# A nanobody at the surface of a sulfotransferase

The surface covered by this nanobody was a patch of helices and loops, with exposed aromatic side chains among acidic and basic ones. It belongs to a sulfotransferase domain-containing protein from Paracoccaceae. All structures and outcomes described here came from computation, and none was measured in an experiment.

Target sequence: MNRENCADILCIGAQKASTSWLHHVLNAHPSTYAFPNSEPVTSTTKEAHFWDWNHHRGADWYRDLLCPPEPERLSMDFTPEYSMMSDTQIEECKHLNPNARVIYVLRDPLARAISALRMHTLWRSKDKDAEQVEITFDDGFLNLIEEARIFAMSSYVANYRRWAKHYDNILVLNYEDIIADADAVIRRLYAHCGLDVDTMPQDARAEFDKRMQKRVWASVPYSVDRDVKYFLHGWLWPKRQACEKEFGIKFQEYQDVLGSGA

Starting nanobody: EVQLLESGGGEVQPGGSLRLSCAASGFSIRDNIMSWYRQAPGKQREWVSTIAGENVKIYAESVKGRFTISRDNAKNTLYLQMSSLRAEDTAVYYCAARVYNEETLEYTKYWGQGTLVTVKP

Predicted complex (target, then binder):
């Protein structure tokens, strides 16, 4: 058990940017490993939550969780909250995962924020009807933004630069590119992880093809209250501009969301 | 280091007007979320109005059309223009700031000491 990394593949965010689907398609490759679901300790088979929920369990717990049965398999941790980790937490991550392949999936910050607010509102509601979620601007909304760290998760440039001090080769993906051409994005993801879509055994390739057909992404309620939309715009517009300048990315979703319901 | 200092409270007749000010220091009000809250005797503190971003202004229903939030970024000062005042507007009014630090990703709420507004019958 002389593994260099606890996690060989780290996706650090963003929440509501299709990281679950990317994990699912990546895990079609037989050389990858997704740890088993251990509810309530980990909420899924992709999110270890070591630096937010489970840090008290210690590094040996993290190492054991991520240890594949075959030591050559690439172990994965896709925890979107990791993008917001402090320099000290990332330094510990670098010690545990010195050669991890880091992935950061970006989505239009306005669309992502609305999608995240909807999700967090549903979590707190006794009624679980997603189409009936109403987001109104009041003090509860302002508290939710703080509690769910909506703006911190959307601070892509600051988050990226903090991680880039420790990791040289972070793959930055655009959610809108996934929507436009999922095959191209998945091939970039596979190559980043040292994997090749075209060399998979026949049964793994069939499973991969099946997963590629079943895309899952968060819906954005474009009928969000106008006051909420323009409040978010006022805060997120500079973050969008900084991100487009830093990464050369264009976010079409921003204009679509801002213009909806007008 | 962060400070919020309210002024402009006082006594006023029903239907009257007052202008509250909140001088901020230690951060830029332009880049942060600025709010007014109020607390009437025996009641919970309630949100009144918020200004943020590129001059987005939002009001509680109870004050909409009567109160106007504004800011002067050069003076780093938040304002609340109150008009058509009613007895139920009697409260201590608090300036609040939600200050976001991009380096720490921490979001800190700061409160002023408050200024009393009394609307006499």
């Amino acid at each position: 058990m002389n593994r260099e990394n606890c996690a060989d593949i780290l996706c650090i965010g963003a929440q509501k940017a299709s990281t679950s689907w990317l994990h699912h398609v990546l895990n079609a490759h037989p050389s990858t490993y997704a740890f088993p679901n251990s509810e309530p300790v980990t909420s899924t088979t992709k999110e270890a939550h070591f630096w937010d929920w489970n840090h008290h369990r210690g590094a040996d717990w993290y190492r054991d969780l991520l240890c594949p049965p075959e030591p050559e398999r690439l172990s994965m941790d896709f925890t979107p909250e990791y993008s917001m980790m402090s320099d000290t937490q990332i330094e510990e991550c670098k010690h545990l995962n010195p050669n991890a392949r880091v992935i950061y999936v970006l989505r239009d910050p306005l669309a992502r924020a609305i999608s995240a607010l909807r999700m967090h509102t549903l979590w707190r509601s006794k009624d679980k009807d997603a189409e009936q979620v109403e987001i109104t601007f009041d003090d509860g909304f302002l508290n939710l933004i703080e509690e769910a760290r909506i703006f911190a998760m959307s601070s892509y440039v600051a988050n990226y630069r903090r991680w880039a001090k420790h990791y040289d080769n972070i793959l930055v993906l655009n959610y809108e590119d996934i929507i436009a051409d999922a095959d191209a994005v998945i091939r970039r993801l596979y190559a980043h992880c040292g994997l090749d879509v075209d060399t998979m055994p026949q049964d793994a390739r069939a499973e991969f093809d099946k997963r590629m057909q079943k895309r899952v992404w968060a819906s954005v309620p474009y009928s969000v209250d106008r006051d909420v939309k323009y409040f978010l715009h006022g805060w997120l517009w500079p973050k969008r501009q900084a991100c487009e300048k830093e990464f050369g990315i264009k976010f079409q979703e921003y204009q679509d969301v801002l213009g909806s319901g007008a | 280091e962060v400070q919020l200092l309210e002024s402009g409270g006082g006594e006023v007749q029903p239907g009257g007007s007052l202008r509250l000010s909140c001088a901020a220091s230690g951060f830029s009000i332009r880049d942060n979320i600025m709010s007014w809250y109020r607390q009437a005797p025996g009641k919970q503190r309630e949100w009144v109005s918020t200004i943020a971003g590129e001059n987005v202004k939002i009001y509680a229903e109870s004050v909409k059309g009567r109160f106007t939030i504004s800011r002067d970024n050069a003076k780093n000062t938040l304002y609340l223009q109150m008009s058509s005042l009613r007895a139920e507007d009697t409260a201590v009014y608090y300036c609040a700031a939600r200050v976001y630090n991009e380096e720490t990703l921490e979001y800190t709420k700061y409160w002023g000491q408050g200024t009393l507004v009394t609307v006499k019958p």

Residues are numbered sequentially along each chain, not by an antibody scheme. At the start, the binder's CDR2 lay against target Phe137 and Phe231, its framework met target Asp139, and its CDR3 reached across to target Ala152.

## CDR3 at an acidic patch, CDR2 on an aromatic one

The first trial replaced the binder's arginine 98, in CDR3, with lysine. Computationally, this variant bound far less favorably than the starting design. Arg98 had formed a salt bridge with target Asp139 and rested against Leu142, whereas the lysine variant could not be placed reliably on the target. Lysine keeps the positive charge, so arginine's longer reach and flat, hydrogen-bonding guanidinium group probably mattered too.

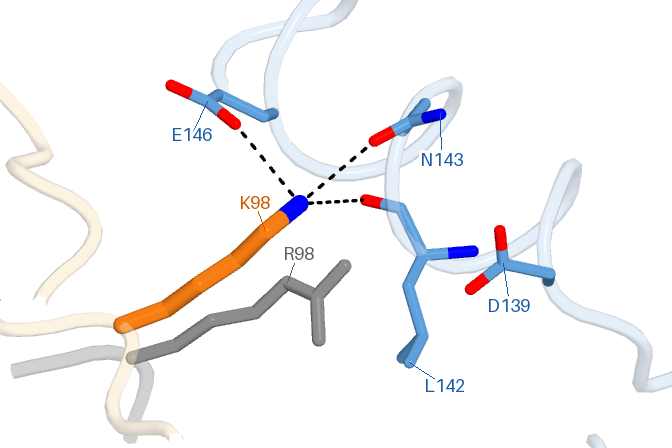
Arginine 98 to lysine, with the old side chain in gray, the new one in orange, and target Asp139, Leu142, Asn143 and Glu146 in blue. Each close-up shows one of several predicted models, with close polar atoms joined by dashes; some don't hold up in repeat predictions, and the text doesn't count them.

Next came isoleucine 58 to valine in CDR2, and this binder was predicted to outbind the starting design. Ile58 had touched target Phe137, Asp227 and Phe231. Valine, one carbon smaller, kept Phe137 and Asp227, and may have fitted a tight space more comfortably. The replacement was carried forward into the best design so far.

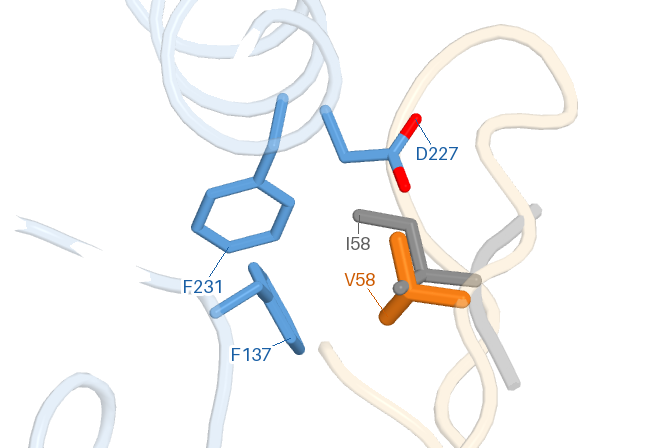
Isoleucine 58 to valine, beside target Phe137, Asp227 and Phe231.

With threonine 50 changed to tyrosine, also in CDR2, the binder was expected to fall far short of the best design so far. Thr50 had sat against target Phe137, and the tyrosine variant gave no trustworthy model of the complex. A large ring may simply have lacked room there.

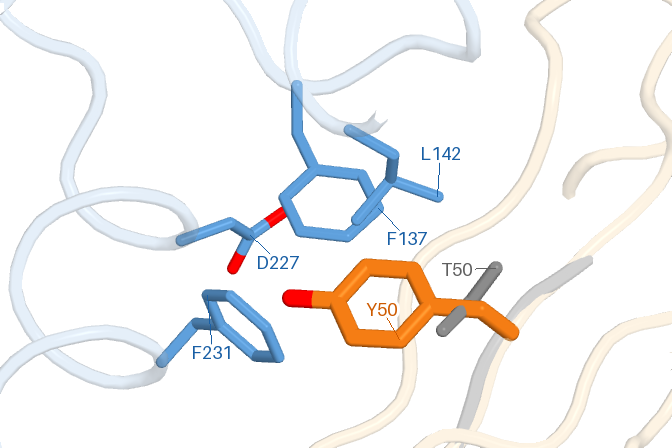
Threonine 50 to tyrosine, laid onto the earlier design's pose, with target Phe137, Leu142, Asp227 and Phe231.

## Along CDR3 and the edge of CDR1

The binder carrying leucine 105 to aspartate, in CDR3, was computed to bind less favorably than the best design so far. Leu105 had lain against target Met84 and Ala152, with a backbone hydrogen bond to Arg149. Aspartate kept only the Ala152 contact. A carboxylate is costly to pull out of water, and the target's nearby arginines apparently did not repay that cost.

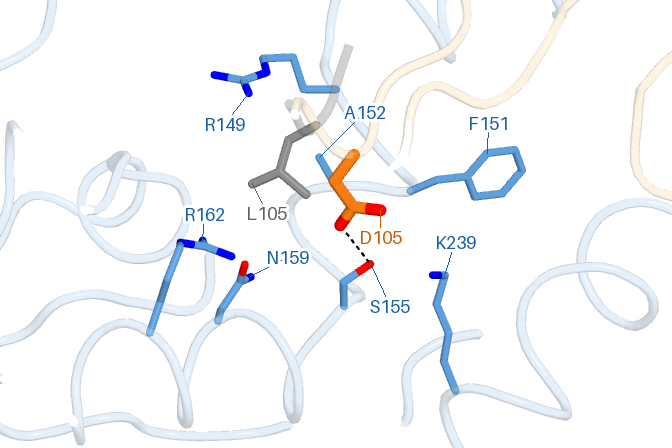
Leucine 105 to aspartate, among target residues including Arg149, Ala152 and Arg162.

In CDR1, aspartate 31 to glutamate gave a binder predicted to match the best design so far. Both side chains only grazed target Trp235, so lengthening the acid changed little at this edge. Binder Tyr100 gained a contact with target Phe151, without evident benefit, and Asp31 stayed.

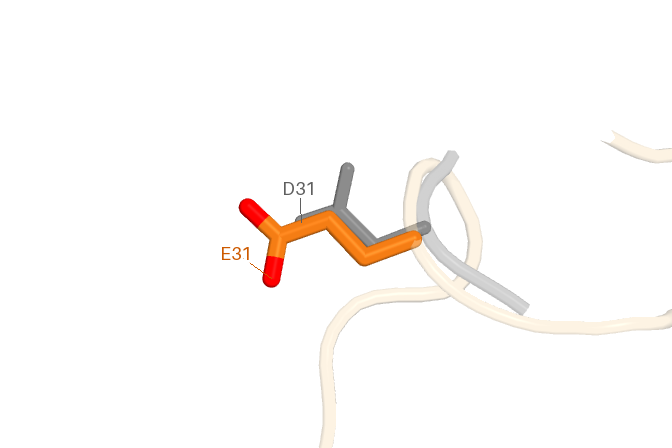
Aspartate 31 to glutamate, with no target residue close enough to be drawn.

Once arginine 98 was changed to valine, the binder was expected to underperform the best design so far by a wide margin. In that design, Arg98 made salt bridges with target Asp139 and Glu146, hydrogen-bonded to Asn143, and leaned on Leu142 and Glu146. The valine variant had no dependable binding position. A short hydrocarbon side chain could supply none of those polar links, which probably explained the loss.

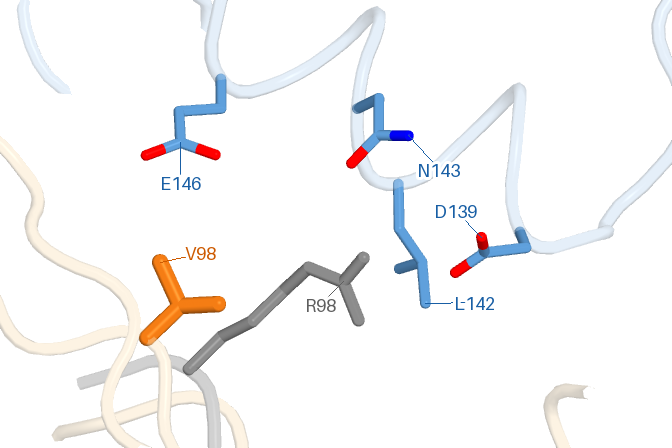
Arginine 98 to valine, facing target Asp139, Leu142, Asn143 and Glu146.

The next replacement was leucine 105 to alanine, and in the calculations this binder bound comparably to the best design so far. Alanine lost target Met84 but kept Ala152 and the backbone hydrogen bond to Arg149. Elsewhere, binder Tyr100 gained a hydrogen bond to target Ser155, while binder Tyr107 and Lys109 let go of target Glu146 and Asn143, respectively. Leucine's bulk seemed to contribute little, though alanine was not adopted.

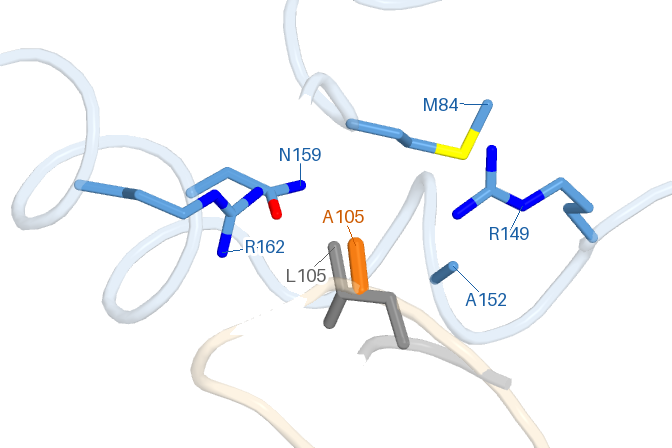
Leucine 105 to alanine, near target Met84, Arg149 and Ala152.

The binder with arginine 98 to histidine was predicted to trail far behind the best design so far. Histidine still touched target Leu142 but lost the links to Asp139, Asn143 and Glu146, as might be expected of a shorter, mostly neutral side chain. Framework residues Tyr37 and Trp47 also lost packing against target Asp139 and Asp138, respectively. New contacts from binder Ile33 to target Phe151 and from binder Lys64 to target Asp227 did not compensate.

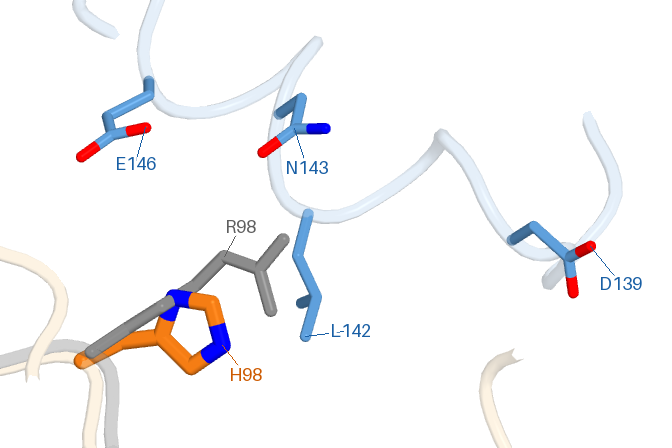
Arginine 98 to histidine, with target Asp139, Leu142, Asn143 and Glu146.

With leucine 105 changed to isoleucine, predicted binding tracked the best design so far closely. Isoleucine retained target Met84, Ala152 and the backbone hydrogen bond to Arg149, and also reached Arg162. Reshaping the hydrocarbon appeared to make little difference, and leucine remained.

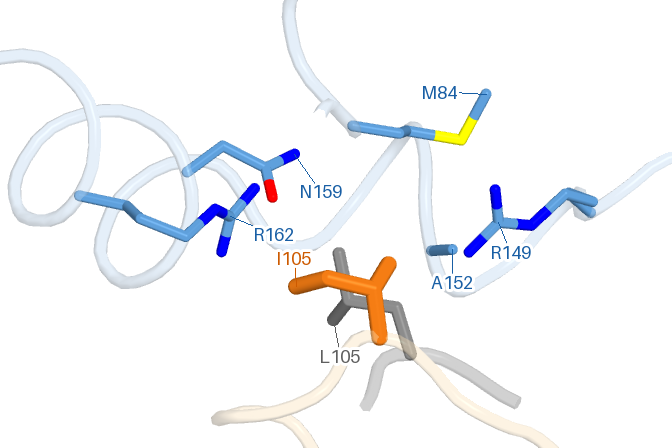
Leucine 105 to isoleucine, beside target Met84, Arg149, Ala152 and Arg162.

## Around target Phe231 and Asn143

Back in CDR2, the binder carrying valine 58 to tryptophan was modelled to bind much less favorably than the best design so far. Tryptophan kept valine's contacts with target Phe137 and Asp227, added Phe231, and hydrogen-bonded to the Asp227 backbone. Binder Tyr100 gained a hydrogen bond to target Ser155, but binder Val56 lost its contact with Phe231. Despite its extra contacts, the large ring may have disturbed the fit of its neighbors.

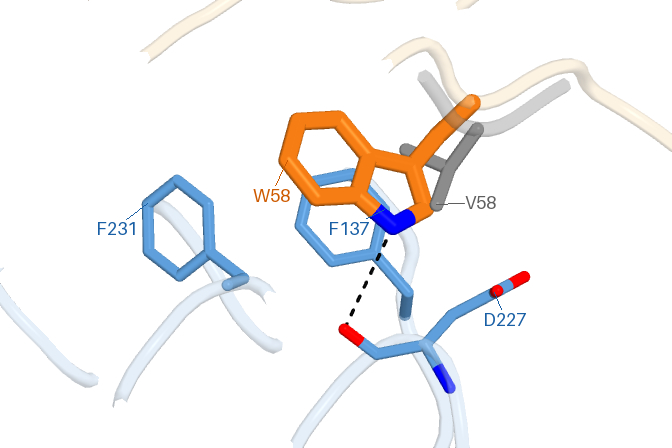
Valine 58 to tryptophan, against target Phe137, Asp227 and Phe231.

Arginine 98 to methionine gave a binder predicted to underperform the best design so far. Methionine merely brushed target Leu142 and Glu146, without arginine's salt bridges or hydrogen bond. The setback was smaller than with lysine, valine or histidine, a difference the contacts did not explain.

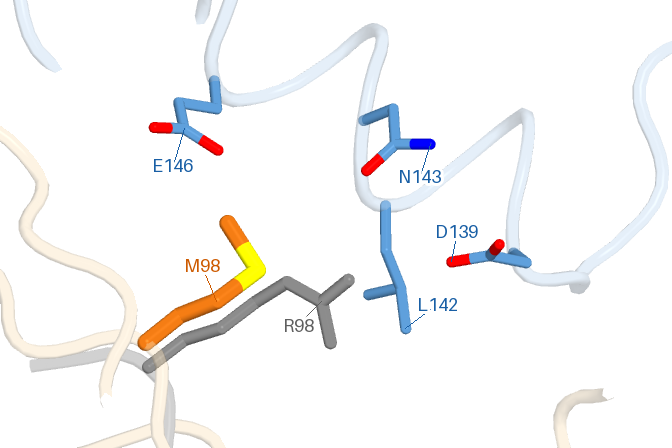
Arginine 98 to methionine, alongside target Asp139, Leu142, Asn143 and Glu146.

When lysine 109 in CDR3 was changed to phenylalanine, the binder was expected to bind less well than the best design so far. Lys109 had hydrogen-bonded to target Asn143, while the ring found no lasting partner, although binder Tyr100 gained a hydrogen bond to target Ser155. A polar side chain seemed better suited here. Still, the Asn143 bond had also vanished in the Ala105 variant at no net cost, so its loss may not have been the whole reason.

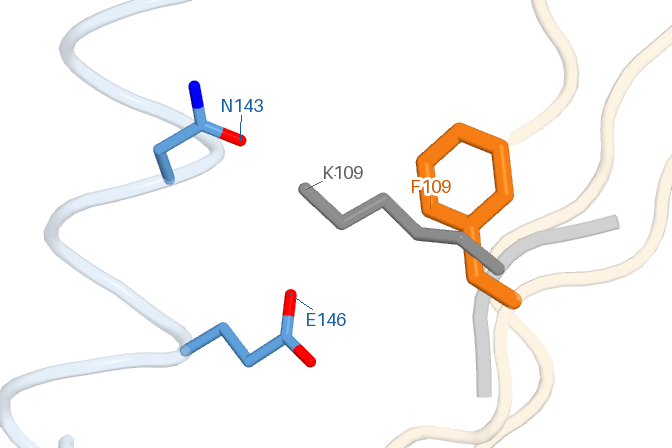
Lysine 109 to phenylalanine, near target Asn143 and Glu146.

## CDR3 beside target Ala152

Computationally, the binder carrying leucine 105 to lysine bound far more favorably than the best design so far. Lysine kept target Ala152, gave up Met84 and the backbone hydrogen bond to Arg149, and brought its positive charge close to that of Arg162. These local contacts did not explain the gain.

Farther away, binder Lys64 formed a salt bridge with target Asp227, binder Val56 met target Gly234, and binder Tyr100 met target Phe151, while binder Ile33 left target Phe231. The nanobody may therefore have settled better as a whole. Lys105 joined Val58 in the best design so far.

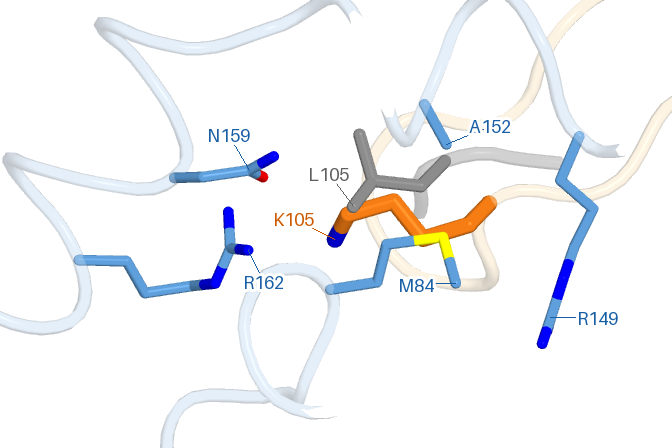
Leucine 105 to lysine, with target Met84, Arg149, Ala152 and Arg162.

## Across the CDR2 face

The binder with glutamate 54 to isoleucine was predicted to be about level with the best design so far. Glu54 had only skimmed target Pro238. Isoleucine nestled against Gly234, Trp237 and Pro238, and its backbone hydrogen-bonded to that of Gly234. This nonpolar surface was a plausible home for it, but the added contacts brought no clear advantage, and Glu54 was retained.

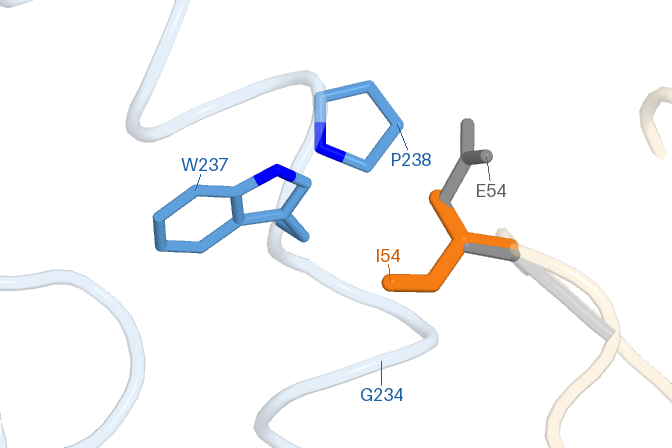
Glutamate 54 to isoleucine, beside target Gly234, Trp237 and Pro238.

With valine 58 changed to phenylalanine, expected binding dropped far below that of the best design so far. Val58 by then touched target Phe231 as well as Phe137 and Asp227, whereas no convincing arrangement emerged for the phenylalanine variant. Together with the isoleucine and tryptophan results, this suggested a site with little spare room.

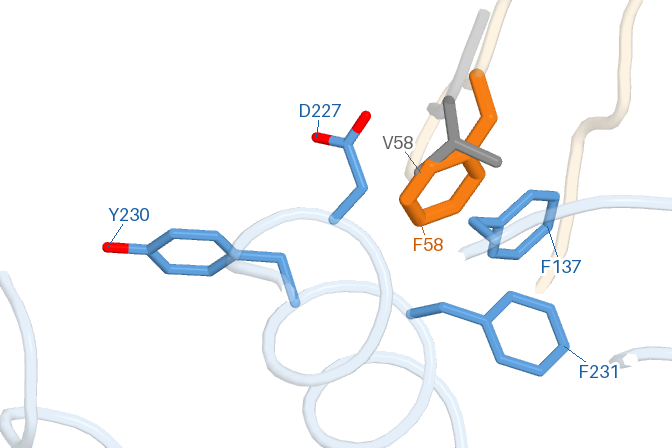
Valine 58 to phenylalanine, among target Phe137, Asp227, Tyr230 and Phe231.

The binder carrying threonine 50 to tryptophan was computed to bind far less favorably than the best design so far. Where threonine had touched only target Phe137, tryptophan also reached Phe141, Leu142 and Phe231 and hydrogen-bonded to the Asp138 backbone. Meanwhile, binder Val58 lost target Asp227. As with tyrosine, the likely trouble was bulk, which may have pushed the rest of CDR2 out of place.

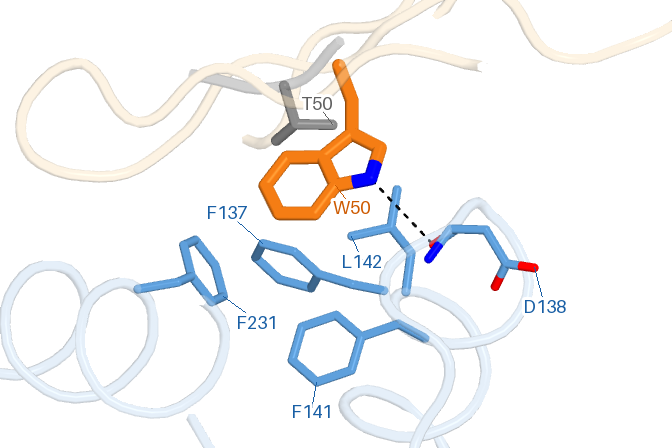
Threonine 50 to tryptophan, with target Phe137, Asp138, Phe141, Leu142 and Phe231.

## The whole interface

The best design overall carried isoleucine 58 to valine and leucine 105 to lysine. It was predicted to bind far better than the starting nanobody, and its interface was modelled with confidence.

Final nanobody: EVQLLESGGGEVQPGGSLRLSCAASGFSIRDNIMSWYRQAPGKQREWVSTIAGENVKVYAESVKGRFTISRDNAKNTLYLQMSSLRAEDTAVYYCAARVYNEETKEYTKYWGQGTLVTVKP

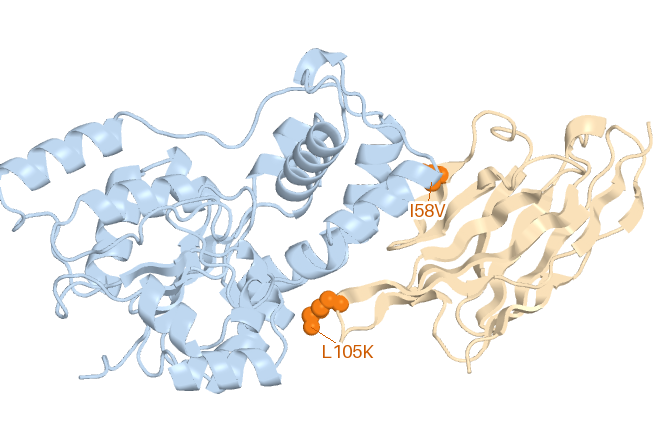
The final complex, with the target in pale blue, the binder in pale orange, and the changed side chains Val58 and Lys105 as orange spheres.

The predictions favored arginine at binder position 98, where it could engage target Asp139, Asn143 and Glu146 together. Every substitute tried there fared worse, even lysine. Against target Phe137 and Phe231, they favored compact CDR2 side chains, with threonine at 50 and valine at 58. Binder Ile33, Tyr37, Trp47, Ala52, Val56, Lys64, Tyr100 and Tyr107 completed the modelled interface, but were never varied.

Lysine was preferred at binder position 105, where hydrophobic size mattered little, and it was preferred to phenylalanine at 109. The replacements at 31 and 54 were tolerated without gain. Above all, the predictions argued against giving up Arg98 or putting aromatic rings at 50 or 58, even when those rings added contacts, and less strongly against aspartate at 105.